# Shaping a nanobody interface against the UPF0235 protein ASD45_18415

The target was ASD45_18415, a UPF0235 family protein from Hyphomicrobiales, and the sequence used may represent one domain of it. The site comprised several β-strands and adjoining loops, where hydrophobic side chains lay beside charged ones.

Target sequence: MNPRPWLAVAGGVMLEVRLTPKGGRDAIDGVETLSDGRSVLKVRVRAAPREGEANEALCRLIAKSLSVALRDVALTGGATSRVKRLTISGDAPRLIAALEKLGASR

The starting binder was a 125-residue nanobody (VHH): QVQLQESGGGLVQAGGSLRLSCTTSGFTDEDGLLSWFRQAPGEEREFVGAIILIVGETYYADSVKGRFTISRDNAKNTFYLQMNSLKTEDTAVYYCAANDNPFIPPSNPKYMQYWGQGTQVTVSS

Predicted structure:
Amino acid sequence: MNPRPWLAVAGGVMLEVRLTPKGGRDAIDGVETLSDGRSVLKVRVRAAPREGEANEALCRLIAKSLSVALRDVALTGGATSRVKRLTISGDAPRLIAALEKLGASR
Amino acid sequence: QVQLQESGGGLVQAGGSLRLSCTTSGFTDEDGLLSWFRQAPGEEREFVGAIILIVGETYYADSVKGRFTISRDNAKNTFYLQMNSLKTEDTAVYYCAANDNPFIPPSNPKYMQYWGQGTQVTVSS
Repeated sequence: MNPRPWLAVAGGVMLEVRLTPKGGRDAIDGVETLSDGRSVLKVRVRAAPREGEANEALCRLIAKSLSVALRDVALTGGATSRVKRLTISGDAPRLIAALEKLGASR
Repeated sequence: QVQLQESGGGLVQAGGSLRLSCTTSGFTDEDGLLSWFRQAPGEEREFVGAIILIVGETYYADSVKGRFTISRDNAKNTFYLQMNSLKTEDTAVYYCAANDNPFIPPSNPKYMQYWGQGTQVTVSS
């Protein structure tokens, strides 16, 4: 069983995402294992593939999905990459419970 | 360049204890993981245990749970495998391995980026 793409850290949760821009709709599509072994949360956004626009849409979707303020979602790695690292500030057990439900999507 | 070096292997009687060290250089990423593997002659490499660096949590193979403990000394860039209640079936070459990403499976050697050279542990009855 591959690890979850999230970890409880001081002050919140660290999360890895594979972002697909122009994906038809904003959606979280569950957990995927990449060919290099990394676990990621799959995310699609309607926003154009300009990384500033898609990154902003990603942060809004994650904030909405986890019921946190947008300011509590930080892009901490992968600004020019399809695999992004996010840090989400908040109560780690609650955030992880929400992420478990999102990762279980089919 | 990242380098890992194991030390502390040797010959020990069954029931005894031994402490292995893995000294790191160039590996300072707090977001990664470090795993211990072992390989007996004619067998596949076996997961022993791992530490997830950012959170300090440890995981162990069932065969060593309760007998082996992983710890670290950040000031010395050194990780330890304390092996207690050793059995003859613990005889193997022990390797430390690492990846700078914590979201890979720590038990799968295919995904390790960095490897030590190995240290021999021989447990006699």

Residues are numbered sequentially along each chain, not by an antibody scheme. All structures and outcomes described here were computed from a structural model and remain plausible but untested predictions. Each design was made from, and compared with, the best one so far, called the working design.

## The CDR3 loop and its neighbours

Design 1 carried p.Ile54Leu/p.Phe103Tyr. In CDR2, Ile54 had rested on target Val9 and Met14. In CDR3, Phe103 had lain against target Pro5, Trp6, Leu7, Met14 and Glu16, with a main-chain hydrogen bond to Ser39. The design was predicted to bind far worse and was dropped. It could not be placed reliably on the target. A hydroxyl may have been unwelcome in a largely hydrophobic patch, but the mutations were not separated.

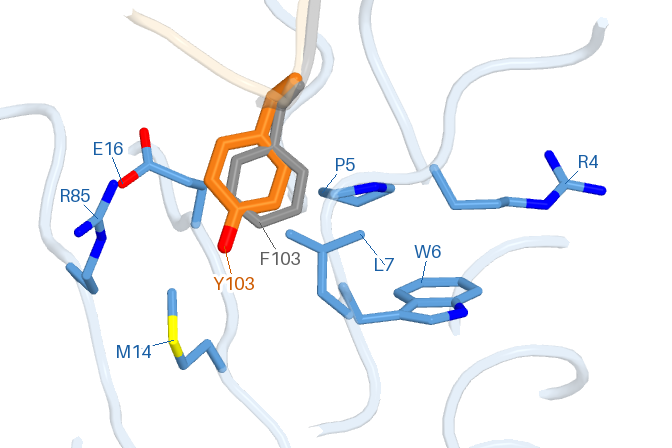
The p.Phe103Tyr mutation near target Pro5, Trp6, Leu7, Met14 and Glu16, with the old side chain gray, the new one orange and target residues blue. These views use one predicted model apiece and draw its polar contacts as dashes; a bond that most other predictions lack is treated as absent in the text.

Design 2 introduced p.Pro105Asn/p.Pro106Lys in CDR3. Pro105 had contacted target Pro3 and Gly37, whereas Pro106 had no stable partner. Computed binding went up, and this became the working design. Asn105 only grazed the target's N-terminus and Gly37, and Lys106 made no lasting contact. Elsewhere, binder Val55 gained target Leu7 and Val9, and Phe103 reached target Arg85, while Pro102 lost target Leu7. Removing two rigid prolines may have let the binder settle differently.

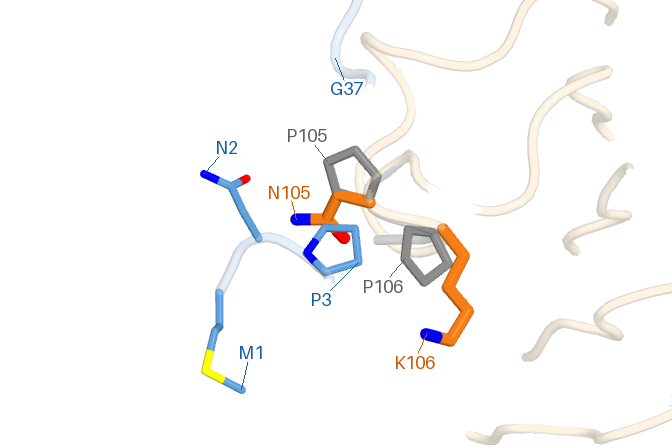
The p.Pro105Asn/p.Pro106Lys mutations with target Met1, Asn2, Pro3 and Gly37.

In design 3, p.Asp31Tyr/p.Ile104Trp replaced a CDR1 aspartate that formed a salt bridge with target Arg85 and a CDR3 isoleucine that leaned on target Gly37 and Arg38. It underperformed severely in silico. No dependable complex emerged, so the lost charge could not be distinguished from the added bulk as a cause.

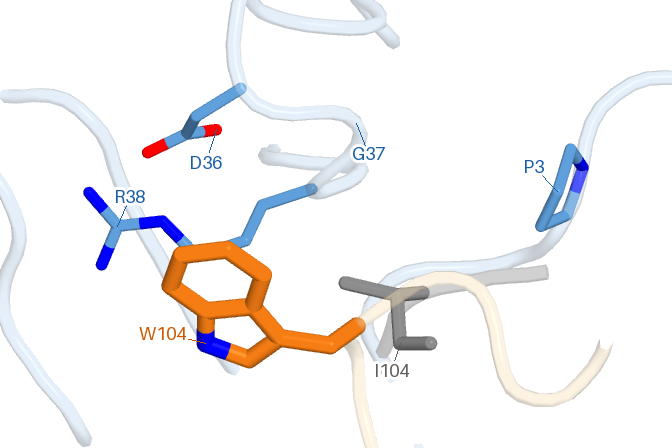
The p.Ile104Trp mutation beside target Pro3, Asp36, Gly37 and Arg38.

## Around target Glu16 and Arg38

Design 4 combined p.Asn101Asp/p.Asn105Ile in CDR3. Asn101 had hydrogen-bonded to target Glu16 and lain against Arg38, while Asn105 had skimmed the target's N-terminus and Gly37. The predicted effect was strongly negative. Ile105 gained packing against target Pro3 and a main-chain bond to Gly37, but Asp101 put a negative charge next to target Glu16. Repulsion between the carboxylates was a likely, though not isolated, cause.

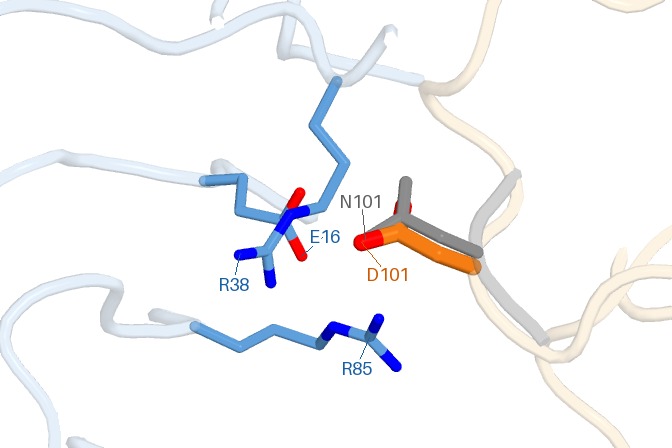
The p.Asn101Asp mutation with target Glu16, Arg38 and Arg85.

Design 5, p.Asn101Gln/p.Pro102Ala, lengthened the same partner of target Glu16 and Arg38 and removed a proline that brushed target Met14 and Arg85. Computed binding fell steeply, and the binder's position became uncertain. Glutamine may have been too long for the hydrogen bond, or the loop may have needed the proline to hold its shape.

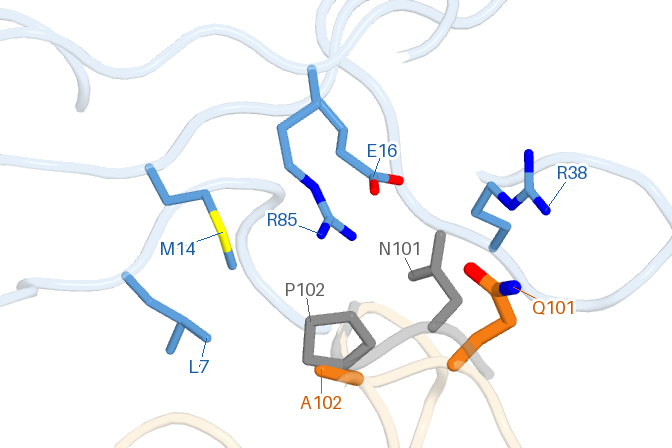
The p.Asn101Gln/p.Pro102Ala mutations among target Leu7, Met14, Glu16, Arg38 and Arg85.

Design 6 made only p.Asn101Ser, shortening the side chain that met target Glu16 and Arg38. It outperformed the working design in silico and replaced it. Ser101 kept both interactions. In CDR1, Asp29 gained a salt bridge to target Arg85 and Asp31 settled against target Met14 and Arg85, although binder Phe103 lost its Arg85 contact. A small, neutral hydrogen-bond donor probably fitted beside the glutamate more easily than a longer or acidic residue.

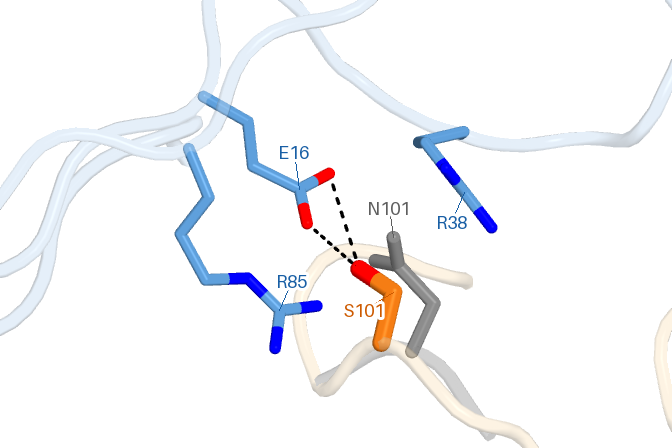
The p.Asn101Ser mutation with target Glu16, Arg38 and Arg85.

## The hydrophobic patch and its charged border

Design 7 carried p.Phe103Leu/p.Tyr111Gly. Phe103 had covered the patch around target Trp6, Leu7 and Met14, and Tyr111, also in CDR3, had lain over target Asp36 and Gly37. The design was predicted to bind much worse. Leu103 lost target Met14 and the Ser39 bond, Gly111 scarcely reached Asp36, and several neighbouring contacts disappeared. Removing both rings probably left too little surface against the target.

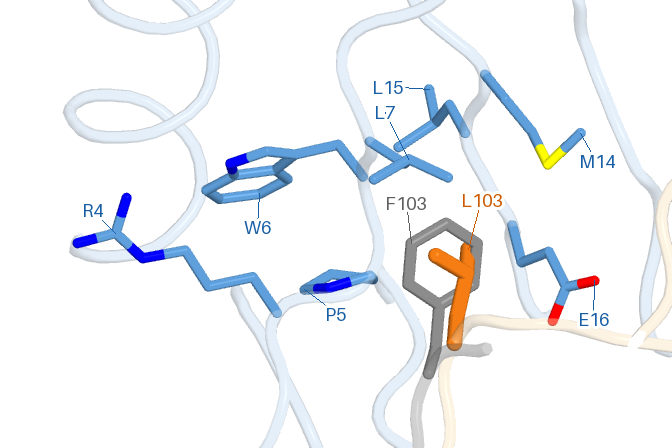
The p.Phe103Leu mutation near target Pro5, Trp6, Leu7, Met14 and Glu16.

In design 8, p.Asp100Trp/p.Ile104Val altered CDR3 where Asp100 made a backbone hydrogen bond to target Arg85 and Ile104 touched target Gly37 and Arg38. Computed binding went down. Those interactions survived, and Trp100 added packing against target Glu16 and Arg85, but both CDR1 salt bridges to Arg85 vanished. The large indole may have disturbed this region, although the smaller valine could also have contributed.

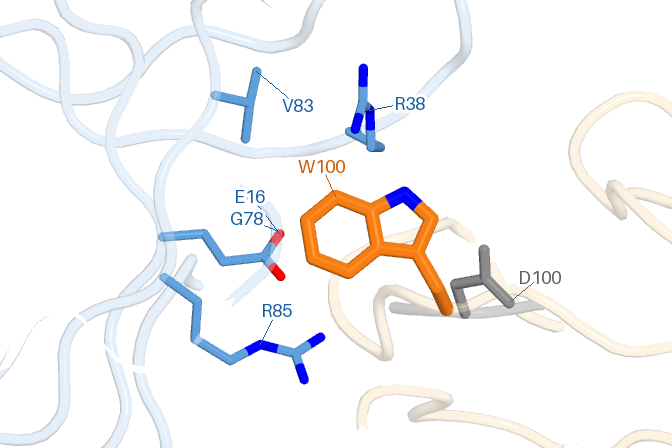
The p.Asp100Trp mutation with target Glu16, Arg38, Gly78, Val83 and Arg85.

Design 9 tested p.Phe103Ile alone, at the residue that spanned the hydrophobic patch and bonded to target Ser39. The predicted effect was large and negative, and no trustworthy binding arrangement was found. Hydrophobicity alone was apparently insufficient, perhaps because a short, β-branched side chain could not follow the surface that the ring had covered.

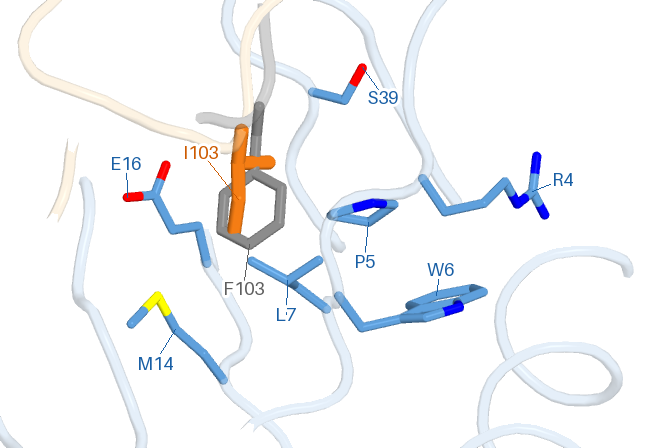
The p.Phe103Ile mutation near target Pro5, Trp6, Leu7, Met14, Glu16 and Ser39.

Design 10 introduced p.Ile104Phe at the contact with target Gly37 and Arg38. Computed binding was essentially unchanged, and the working design kept isoleucine. Phe104 retained both partners and added target Asp36, while binder Ser101 lost its packing against Arg38. The gain and loss may have cancelled, and the position seemed to have room for a phenyl ring.

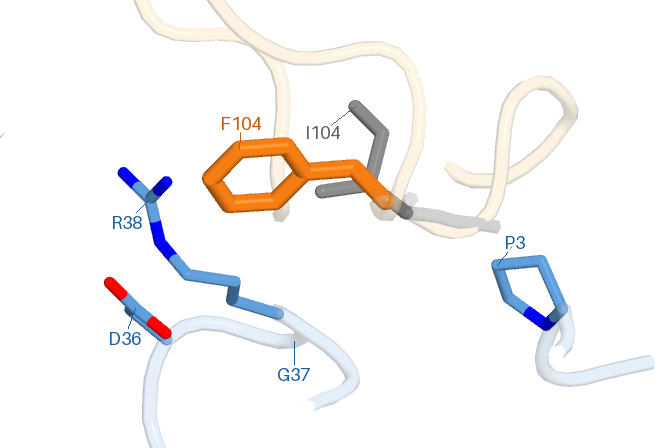
The p.Ile104Phe mutation beside target Pro3, Asp36, Gly37 and Arg38.

Design 11, p.Asp31Glu/p.Phe103Gln, lengthened the acid that met target Met14 and Arg85 and replaced the ring on the hydrophobic patch. It underperformed by a wide margin in silico. Glu31 reproduced the aspartate's contacts. Gln103 kept the Ser39 bond and added one to the backbone of target Pro5, but gave up Trp6, Leu7 and Met14. The new hydrogen bond probably could not repay the lost nonpolar packing.

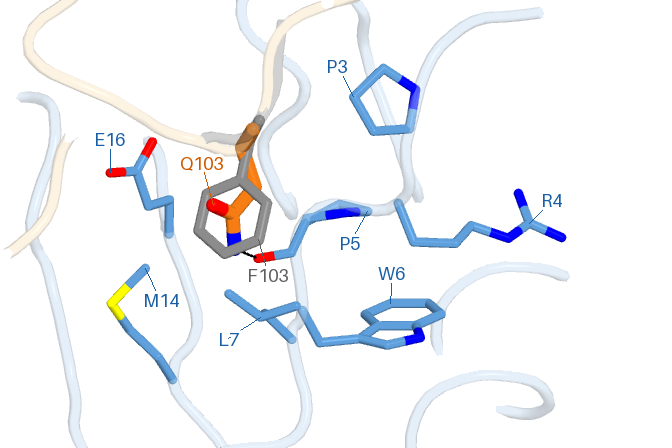
The p.Phe103Gln mutation near target Pro5, Trp6, Leu7, Met14 and Glu16.

In design 12, p.Asp31Leu removed the acid that touched target Met14 and paired with Arg85. The predicted effect was about neutral, and the mutation was not retained. Leu31 found no consistent partner, and binder Asp29 also lost its salt bridge to Arg85. These ion pairs therefore appeared to contribute little, as is common for charges exposed to water, and their loss alone was unlikely to explain design 8.

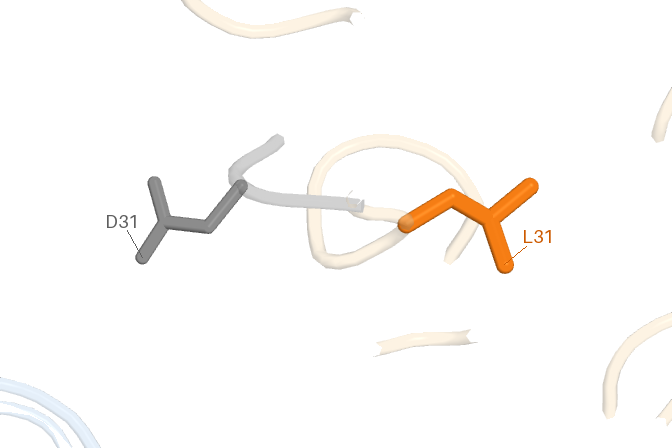
The p.Asp31Leu mutation, with the old binder overlaid on the new pose and no target residue near enough to draw.

Design 13 combined p.Phe103Asn/p.Tyr111His, changing the rings that lay on the hydrophobic patch and on target Asp36 and Gly37. Computed binding dropped sharply. Asn103 hydrogen-bonded to target Pro5, Glu16 and Ser39 but left Trp6, Leu7 and Met14, while His111 retained only target Gly37. As with glutamine, polar bonds seemed a poor substitute for covering the patch, although histidine may have shared the blame.

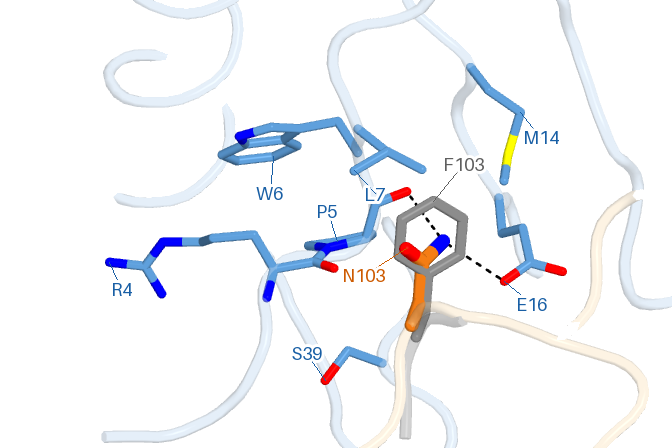
The p.Phe103Asn mutation near target Pro5, Trp6, Leu7, Met14, Glu16 and Ser39.

Design 14 made the single mutation p.Phe103Met on the same patch. It was predicted to bind about as well as the working design, which kept phenylalanine. Met103 preserved all of the ring's contacts and the Ser39 bond, although binder Val55 lost target Leu7. Aromaticity thus seemed dispensable if the side chain was nonpolar and could extend to target Met14, which leucine had not done.

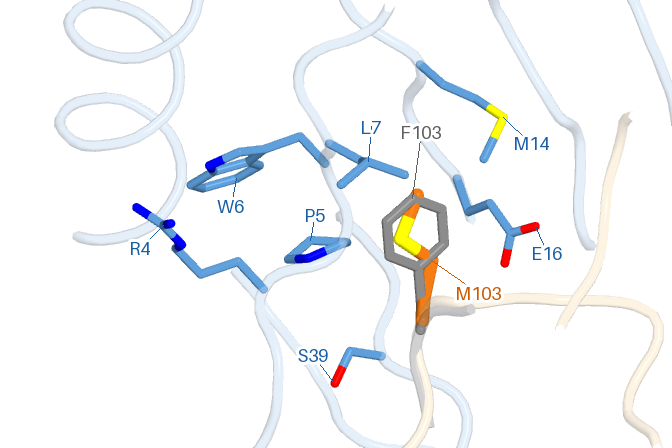
The p.Phe103Met mutation near target Pro5, Trp6, Leu7, Met14, Glu16 and Ser39.

## The flanks: CDR2 and the target's Asp36–Gly37 segment

Design 15 carried p.Asn99Tyr/p.Tyr111Arg in CDR3. Asn99 had only brushed target Arg38, and Tyr111 had covered target Asp36 and Gly37. The design underperformed in silico. Tyr99 lay against Arg38 and hydrogen-bonded to it and to Asp36, while Arg111 kept the tyrosine's partners without forming a salt bridge. Binder Ser101 lost its Arg38 contact, but the contacts did not clearly explain the decline.

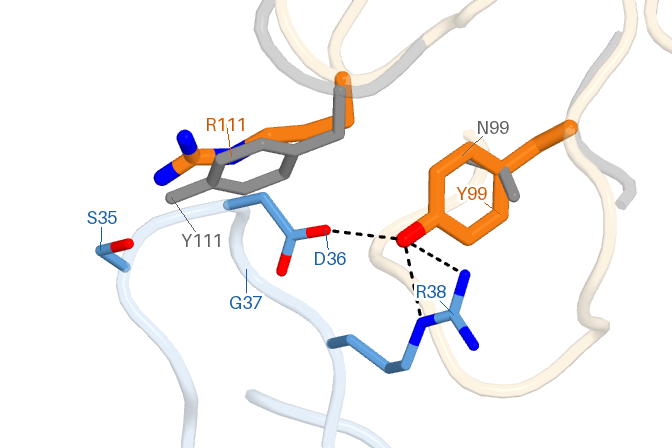
The p.Asn99Tyr/p.Tyr111Arg mutations with target Ser35, Asp36, Gly37 and Arg38.

Design 16, p.Ile52Leu/p.Asn99Asp, changed a CDR2 residue in slight contact with target Leu7 and a CDR3 residue in slight contact with target Arg38. It was predicted to bind far worse. Neither new residue engaged the target steadily. Such small contact losses did not account for the result, which may have reflected altered support for the binder's loops.

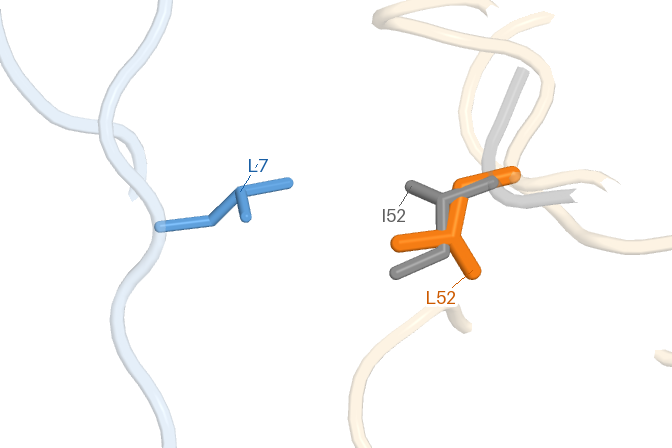
The p.Ile52Leu mutation beside target Leu7.

In design 17, p.Ile54Arg/p.Tyr111Phe replaced the CDR2 isoleucine resting on target Val9 and removed the hydroxyl from the ring over target Asp36 and Gly37. The predicted effect was positive, and both mutations entered the working design. Each new residue kept its predecessor's partners, so the contacts offered no explanation. A less polar ring or a more soluble CDR2 surface might have helped, but neither mutation could be credited alone.

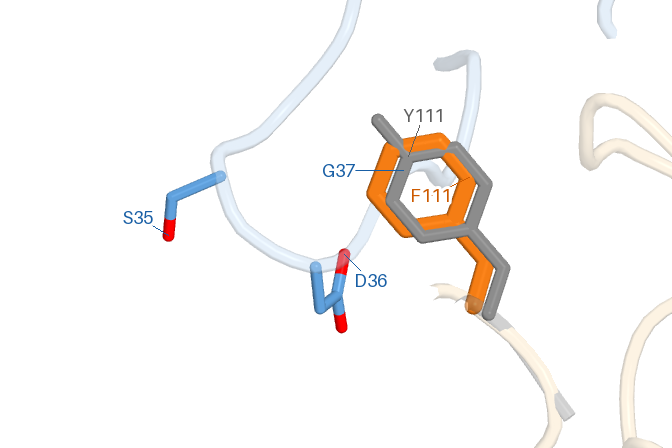
The p.Tyr111Phe mutation with target Ser35, Asp36 and Gly37.

Design 18 introduced p.Asn105Trp/p.Phe111Arg. Asn105 had lightly touched target Met1, Pro3 and Gly37, and Phe111 had rested on target Asp36 and Gly37. Computed binding went down markedly. Trp105 lay along target Met1, Asn2 and Pro3 and hydrogen-bonded to Asn2, but Arg111 lost target Asp36 and binder Ile104 lost Gly37. Contacts with a probably mobile terminus may have been worth less than the packing surrendered.

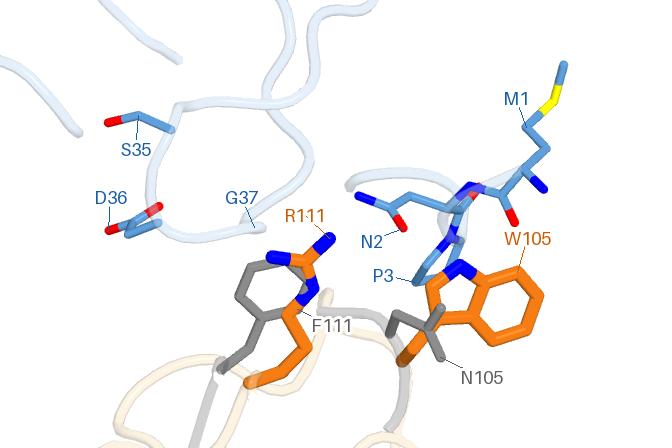
The p.Asn105Trp/p.Phe111Arg mutations with target Met1, Asn2, Pro3, Asp36 and Gly37.

## The interface as a whole

Design 17 was the best overall, carrying p.Ile54Arg/p.Asn101Ser/p.Pro105Asn/p.Pro106Lys/p.Tyr111Phe. It was predicted to bind far better than the starting nanobody, and its interface was modelled with confidence.

Final sequence: QVQLQESGGGLVQAGGSLRLSCTTSGFTDEDGLLSWFRQAPGEEREFVGAIILRVGETYYADSVKGRFTISRDNAKNTFYLQMNSLKTEDTAVYYCAANDSPFINKSNPKFMQYWGQGTQVTVSS

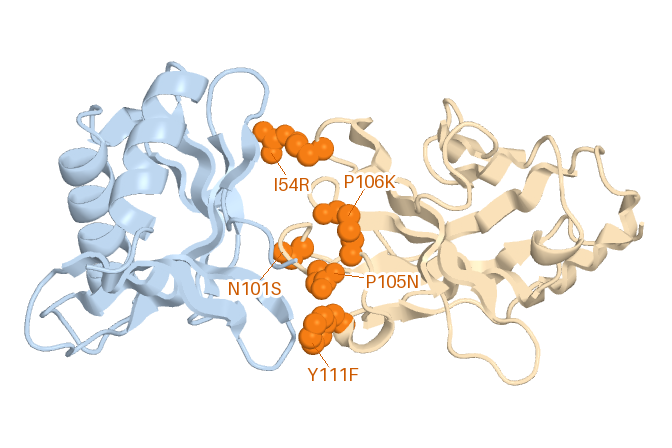
The final complex, with the target pale blue, the binder pale orange and side chains that differ from the start shown as orange spheres.

The predictions favoured an interface carried by CDR3. Binder position 103 needed a nonpolar side chain able to span target Pro5, Trp6, Leu7, Met14 and Glu16 while its backbone bonded to Ser39, and phenylalanine or methionine served. Position 101 did best with serine, a small neutral donor to target Glu16. Isoleucine or phenylalanine suited position 104, against target Gly37 and Arg38, and the better designs had phenylalanine or tyrosine at 111, over target Asp36 and Gly37. Replacing prolines 105 and 106 together with asparagine and lysine was also favoured. At the edges, binder Arg54 and Val55 covered target Val9, with Val55 also reaching Leu7, whereas the CDR1 salt bridges to target Arg85 appeared optional.

The clearest choice to avoid was isoleucine at 103. On the weaker evidence of paired mutations, the predictions also disfavoured leucine, tyrosine or an amide at 103, aspartate or glutamine at 101, glycine, histidine or arginine at 111, tryptophan at 100, 104 or 105, and the changes tried at 52 and 99. Preserving the fit of the central loop generally counted for more in the model than adding contacts around it.